Biochemist: The target is the bacterial protein F102: MMRDMDLIRLIVLKVDQNDPNGPIEGYTKDEIKYNCMQAIEMGLLKGKVLKDSRRSTPVPANVLLEDLTPAGHDFIDGIQSESNWHKVKDYLLAGGKQITIETIKAAIRALFGAS

The starting nanobody is: QVQLVESGGGLVQAGGSLRLSCAVSGRTVSRLNLGWFRQAPGKEREFVAGIFGSDGSTYVADSAKGRFTISRDNAKNSVYLQMDSLKPEDTALYYCAAAWVLGGEHVTHPEDYLYWGQGTQVTVSS

Predicted structure:
């Protein structure tokens, strides 16, 4: 199971929009649970991760969401729209950069000014 | 943030009915997994009934099936447990619990819930 920054953006948007329940289209329940856990571990969301102690799996049994952190708010600022998200990804790809929280912030500053 | 306040408990004779209410603040009730749990003295907290996610699917524990009904009222941001045909073994402290999750499954363990009310006592006399 791999971290997916497209999915992490969608998860943070759902929490920001106060709509955390329901499917995110194009992803499995396991992908969503795993990336919710990743968003919490990256400091973007507050929540609780329940591990599946009965299985050897990187996917948690459940992820209980609370809210965005200040870093989560900062992260989603500037990439709320699909258009801006694509511009950020294109900018990073053209520069040979990995898509991370830090490179996204830098791309936002370069493309749109201060975040 | 999310707060839950139960009401409607009391003393009732066996065979009687009660309706428990759970007032939810801080989040719309349609966005949450919500459950009723109960705890009798000397026993572990047990799941009674739940209503899950935006589709409103429900699940009732075998011990309460056919007797208890869970429902929600989006306009009042509240969840209800209608308890009919009450038995002395239903005597317990009843808790409302909630969780904010992406992708709803039927969850029946207390660790799957993040927010809890104070509890309301139900006492069923023989």

Structural biologist: All structures and binding outcomes here are computed, not measured.

Biochemist: Numbering each chain sequentially, what comes of changing the binder's S to F at position 54, in CDR2, and G to V at position 103, in CDR3?

Structural biologist: The pair comes out ahead in the prediction and becomes the parent. Neither original residue holds a steady contact. F54 grazes target K29, while V103 settles against the target helix at K29, I32 and K33, plausibly burying nonpolar surface that glycine leaves open.

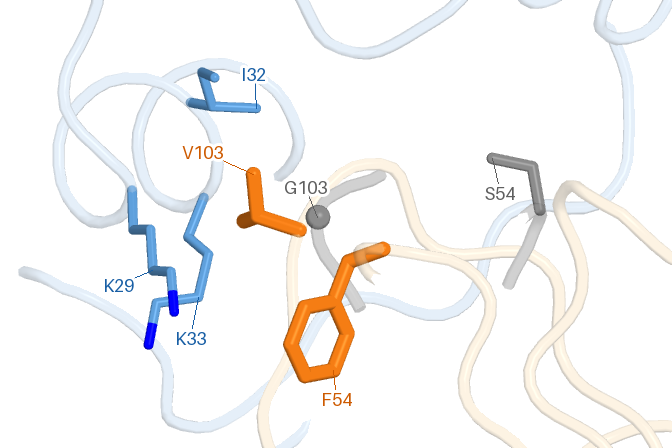
G to V at position 103 and S to F at position 54 near target K29, I32 and K33, with old side chains gray, new ones orange and target residues blue. In every panel, a dashed line is a polar contact in that particular model; the discussion ignores those that don't recur across predictions.

Biochemist: Next, R to E at position 31, in CDR1, and V to F at position 101, in CDR3?

Structural biologist: Predicted binding is weaker. Residue 31 shifts from target D19 to P20, and F101 adds target N62 to its L64 contact. However, binder R27 and D112 lose hydrogen bonds to the target's E66 backbone and N62, respectively. Placing a carboxylate near D19 may also hurt.

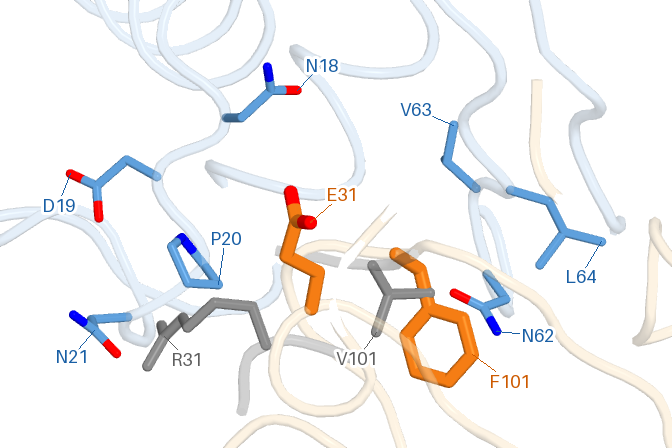
R to E at position 31 and V to F at position 101, with target D19, P20, N62 and L64.

Biochemist: And S to E at position 30 with D to Q at position 112?

Structural biologist: Computed binding is about level, so the parent stays. Neither residue at 30 engages the target steadily. Q112 keeps the hydrogen bond to target N62, suggesting that this bond needs no charge.

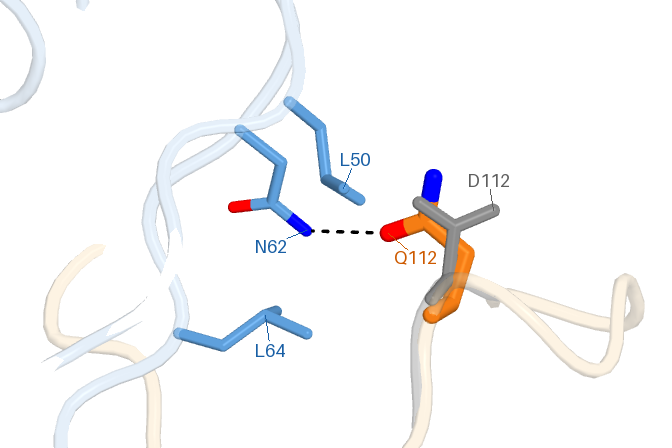
D to Q at position 112, with target L50, N62 and L64.

Biochemist: What about R to S at position 31 and W to F at position 100?

Structural biologist: This is expected to be a stronger binder, and both substitutions carry forward. S31 gives up target D19 and just brushes N18. F100 lets go of N18 but keeps target V15 and L65, including the backbone-to-backbone hydrogen bond with L65. Binder R27 gains a hydrogen bond to the target's V15 backbone and a salt bridge with D67, perhaps because the smaller side chains leave it room.

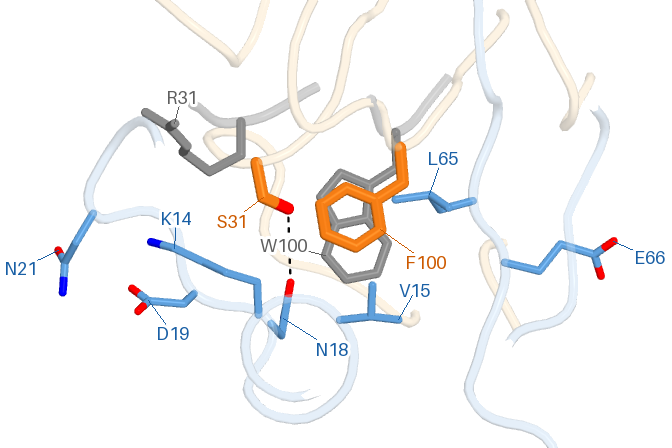
W to F at position 100 and R to S at position 31, with target V15, N18, D19 and L65.

Biochemist: Then T to L at position 28 and F to I at position 100?

Structural biologist: That comes out behind in the prediction. L28 gains a backbone hydrogen bond to target N18, but I100 loses target V15 and the backbone bond with L65. Binder R27 trades its links to target E66 and D67 for one to K14, and binder V103 leaves K33. A branched side chain may fill the ring's space poorly.

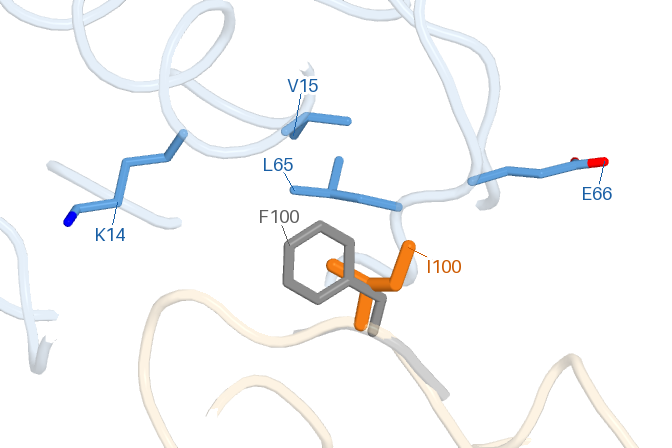
F to I at position 100, with target K14, V15, L65 and E66.

Biochemist: How do V to Y at position 107 and E to W at position 111 fare?

Structural biologist: Predicted binding hardly moves, and neither is kept. Y107 lies more fully against target N62, and binder G104 gains a backbone hydrogen bond to K29. W111, like the glutamate, only skims target L50 and L64, so its bulk probably buries little.

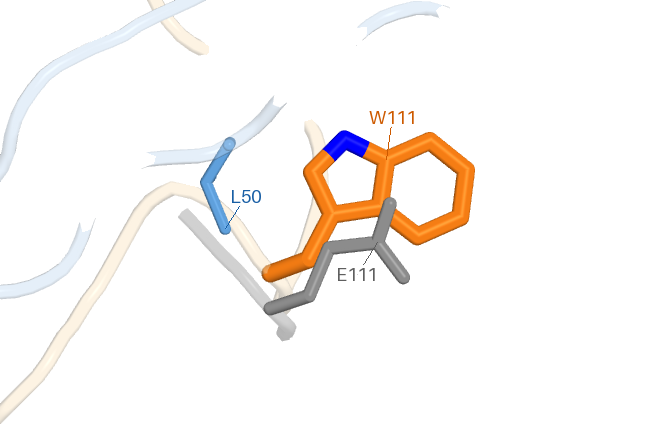
E to W at position 111, with target L50.

Biochemist: What follows from T to Q at position 28 and Y to K at position 115?

Structural biologist: Computed binding goes down sharply. Q28 rests against target N18, and K115 forms a salt bridge with target E66, which the tyrosine only grazes. Meanwhile binder R27 loses its salt bridge with D67. The new ion pair may not replace the old, though the contacts hardly explain so large a drop.

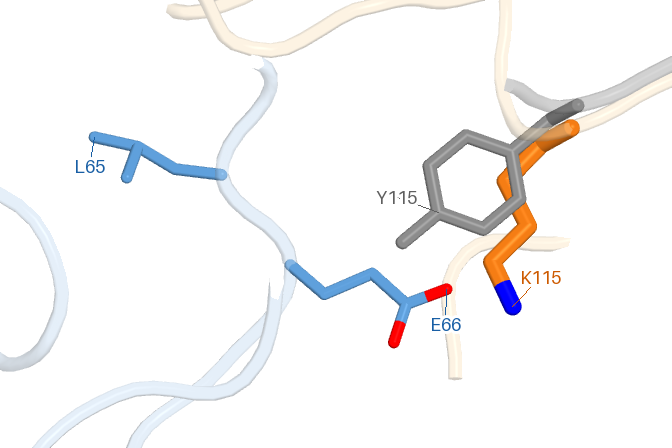
Y to K at position 115, with target L65 and E66.

Biochemist: Take V to D at position 103 with Y to V at position 115.

Structural biologist: The variant is expected to be a much weaker binder, and its placement is too uncertain to read contacts. Despite nearby target K29 and K33, aspartate may be costly to bury against I32, where the valine sits. Losing Y115 could also contribute.

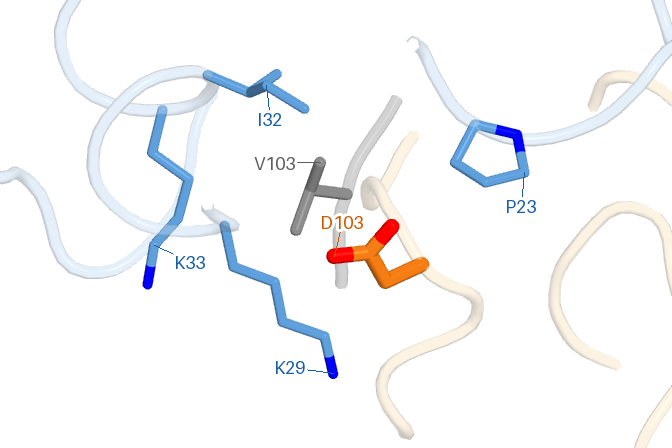
V to D at position 103, laid onto the parent's pose, with target K29, I32 and K33.

Biochemist: And F to Y at position 100 with V to W at position 101?

Structural biologist: They come out far behind in the prediction. Y100 retains target L65 but loses V15, as does binder R27. W101 reaches target N62 as well as L64. The hydroxyl may suit the nonpolar site poorly, or the tryptophan may crowd the loop.

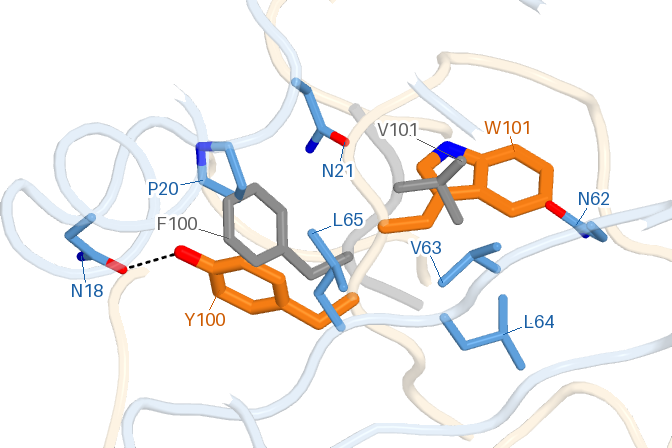
F to Y at position 100 and V to W at position 101, with target N62, L64 and L65.

Biochemist: What happens with L to Y at position 102 and D to Y at position 112?

Structural biologist: Predicted binding is much weaker, with no reliable docking arrangement. In the parent, L102 nestles among target I11, K14, C36 and L65, and D112 hydrogen-bonds to N62. Tyrosine could overfill the first site or disrupt the second.

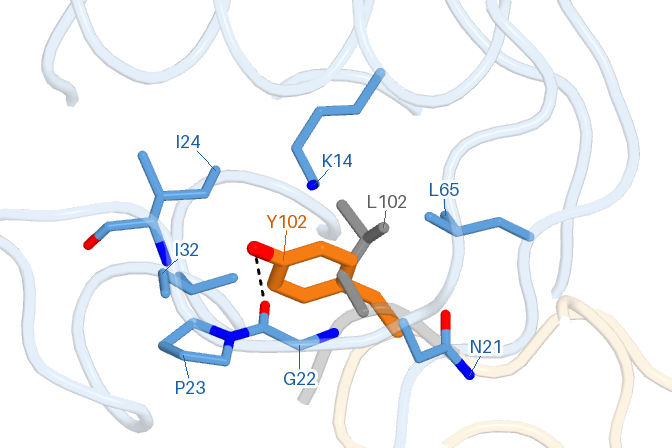
L to Y at position 102, with target K14, I24, I32 and L65.

Biochemist: How about R to Y at position 27 and L to F at position 102?

Structural biologist: Computed binding falls steeply, and the model cannot settle on a pose. Tyrosine cannot reproduce the arginine's salt bridge with target D67, and is unlikely to match its hydrogen bonds to V15, N18 and E66. A rigid ring may also fit the leucine's pocket badly.

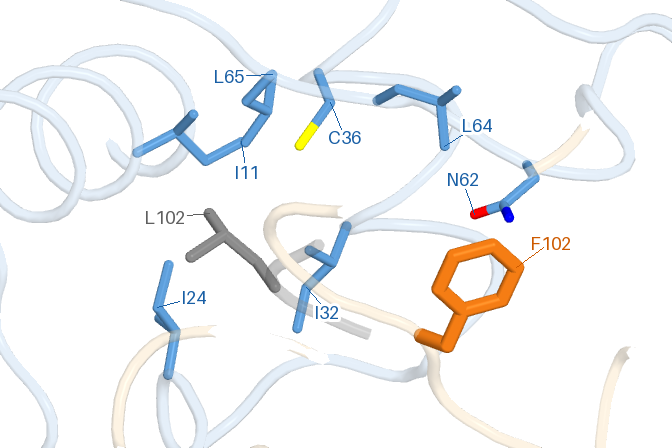
L to F at position 102, laid onto the parent's pose, with target I11, I32, C36 and L65.

Biochemist: Now L to R at position 114 and Y to R at position 115?

Structural biologist: A much weaker binder is expected. R114 still lies against target E66 and R115 remains marginal, with neither forming a salt bridge. Binder D112 gains one with target K48, but binder R27 loses its bond to the E66 backbone. These mixed changes leave the size of the loss unexplained.

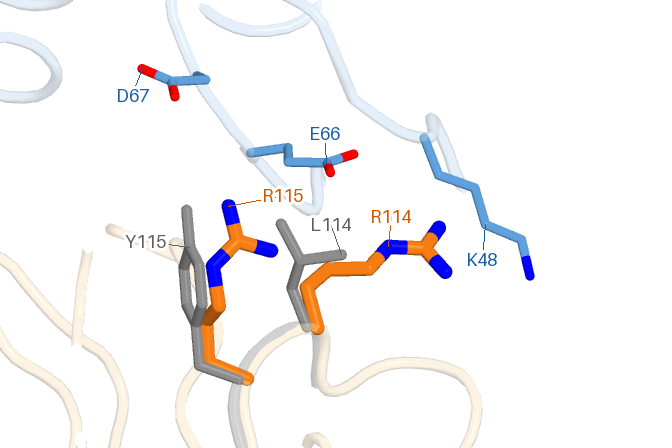
L to R at position 114 and Y to R at position 115, with the parent laid onto the new pose, near target K48, E66 and D67.

Biochemist: What of G to N at position 104 and D to E at position 112?

Structural biologist: Computed binding goes up, making this the parent. N104 still only brushes target K29, and E112 preserves the hydrogen bond to N62. The gains lie elsewhere: binder L102 reaches target I32, binder V103 makes a backbone hydrogen bond to N62, and binder E105 leans against N62. CDR3 seems to seat more closely, though either substitution could be responsible.

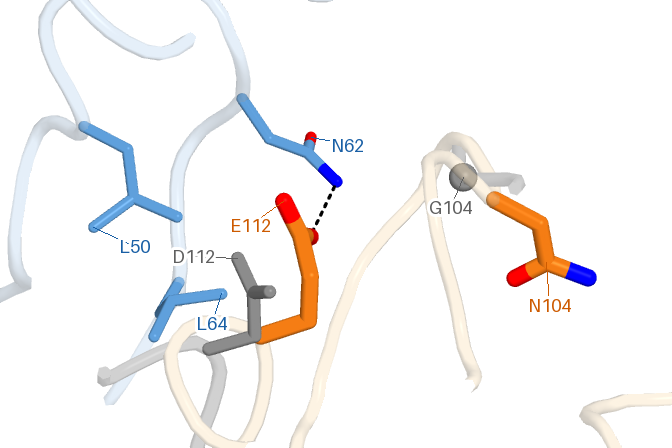
D to E at position 112 and G to N at position 104, with target L50, N62 and L64.

Biochemist: Then L to I at position 102 and E to D at position 111?

Structural biologist: Predicted binding is weaker. I102 keeps target I32, C36 and L65 but misses I11, and binder V103 and E105 lose their N62 contacts. Residue 111 stays peripheral. Branching nearer the backbone probably shortens the reach into the pocket.

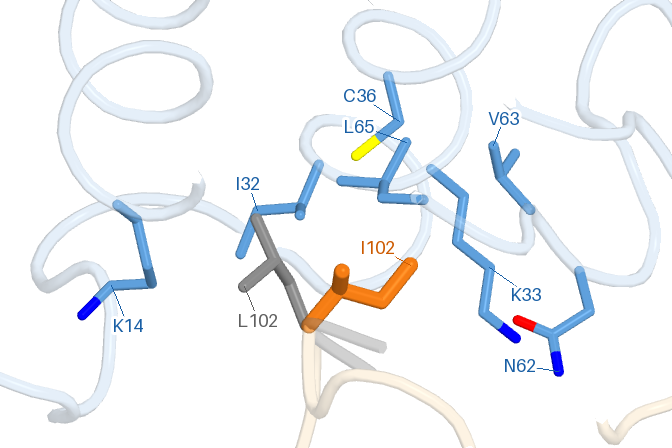
L to I at position 102, with target I32, C36, N62 and L65.

Biochemist: And L to K at position 102 with V to A at position 103?

Structural biologist: This falls far behind in the prediction, without a trustworthy pose. Lysine would put a charge among target I11, I32, C36 and L65, while alanine would cover less of the helix. Both could undermine the hydrophobic anchor.

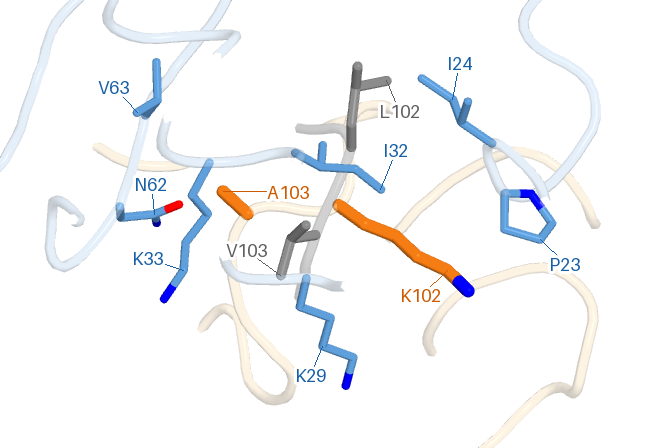
L to K at position 102 and V to A at position 103, with target K29, I32 and K33.

Biochemist: What about F to P at position 54 and E to D at position 112?

Structural biologist: Computed binding is essentially unchanged, and the parent stands. F54 by now lies along the target loop from P20 to P23, a contact proline loses. D112 keeps its bond to target N62, while binder L102 leaves I32 and binder V103 and E105 leave N62. Those contacts apparently matter less than they look.

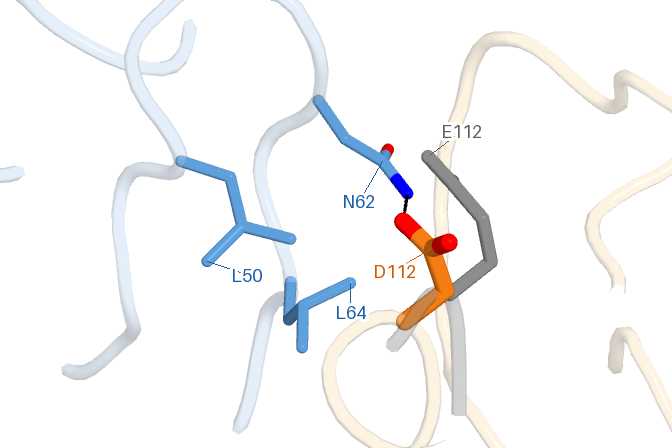
E to D at position 112, with target L50, N62 and L64.

Biochemist: Next, S to R at position 31 and F to V at position 100?

Structural biologist: The pair is expected to be a weaker binder. R31 meets target Q17 and N18. V100 holds on to target L65, backbone bond included, but loses K14 and V15, probably being too short to span the site.

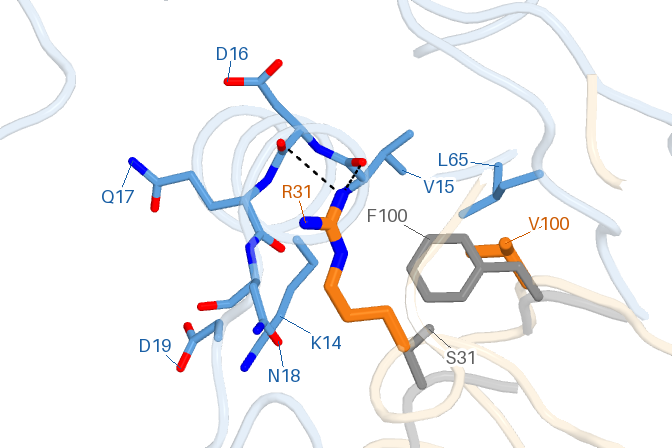
F to V at position 100 and S to R at position 31, with target K14, V15, N18 and L65.

Biochemist: And F to P at position 54 with F to W at position 100?

Structural biologist: Computed binding goes down. P54 loses the target loop. W100 gives up target K14 and spreads onto N18, P20 and E66, while binder R27 loses its V15 bond and binder V103 and E105 lose N62. Since P54 is tolerated alongside D112, tryptophan's bulk is the likelier cause, though it is not isolated.

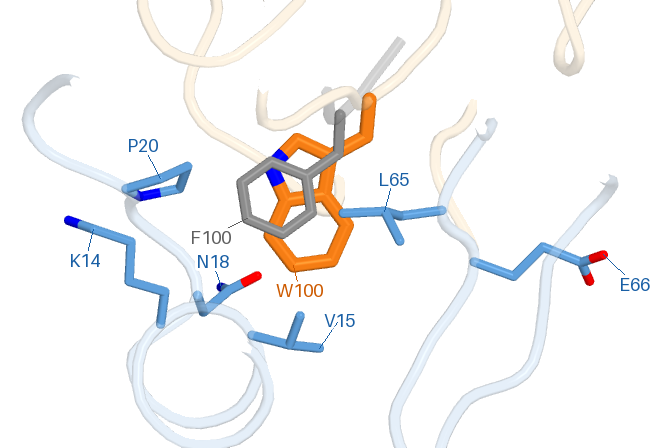
F to W at position 100, with target V15, N18, P20 and L65.

Biochemist: Which design is best overall, and what does this target want?

Structural biologist: The parent carrying S31, F54, F100, V103, N104 and E112 comes out far ahead of the start, with a confidently predicted interface: QVQLVESGGGLVQAGGSLRLSCAVSGRTVSSLNLGWFRQAPGKEREFVAGIFGFDGSTYVADSAKGRFTISRDNAKNSVYLQMDSLKPEDTALYYCAAAFVLVNEHVTHPEEYLYWGQGTQVTVSS

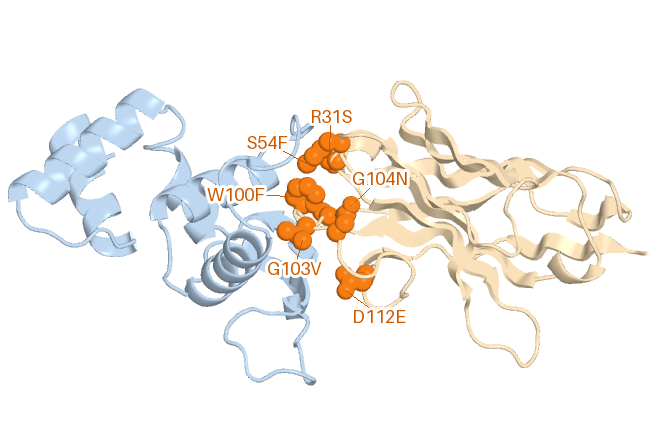
The final complex, with the target pale blue, the binder pale orange and side chains that differ from the start as orange spheres.

Structural biologist: The predictions favor a hydrophobic CDR3 core: phenylalanine at 100 against target K14, V15 and L65, with its backbone bonded to L65; valine at 101 on L64; leucine at 102 among I11, I32, C36 and L65; and valine at 103 against K29, I32 and K33. Around that core, they favor arginine at 27 for target D67 and nearby backbone groups, a polar hydrogen-bonding residue at 112 for N62, and leucine at 114 against L64 and E66. Positions 30, 54, 107 and 111 look more forgiving.

Because substitutions come in pairs, individual blame is tentative. Still, the predictions argue against aromatic rings at 101 or 102, charges at 102 or 103, replacing F100 or Y115, and disturbing the bonds made by binder R27.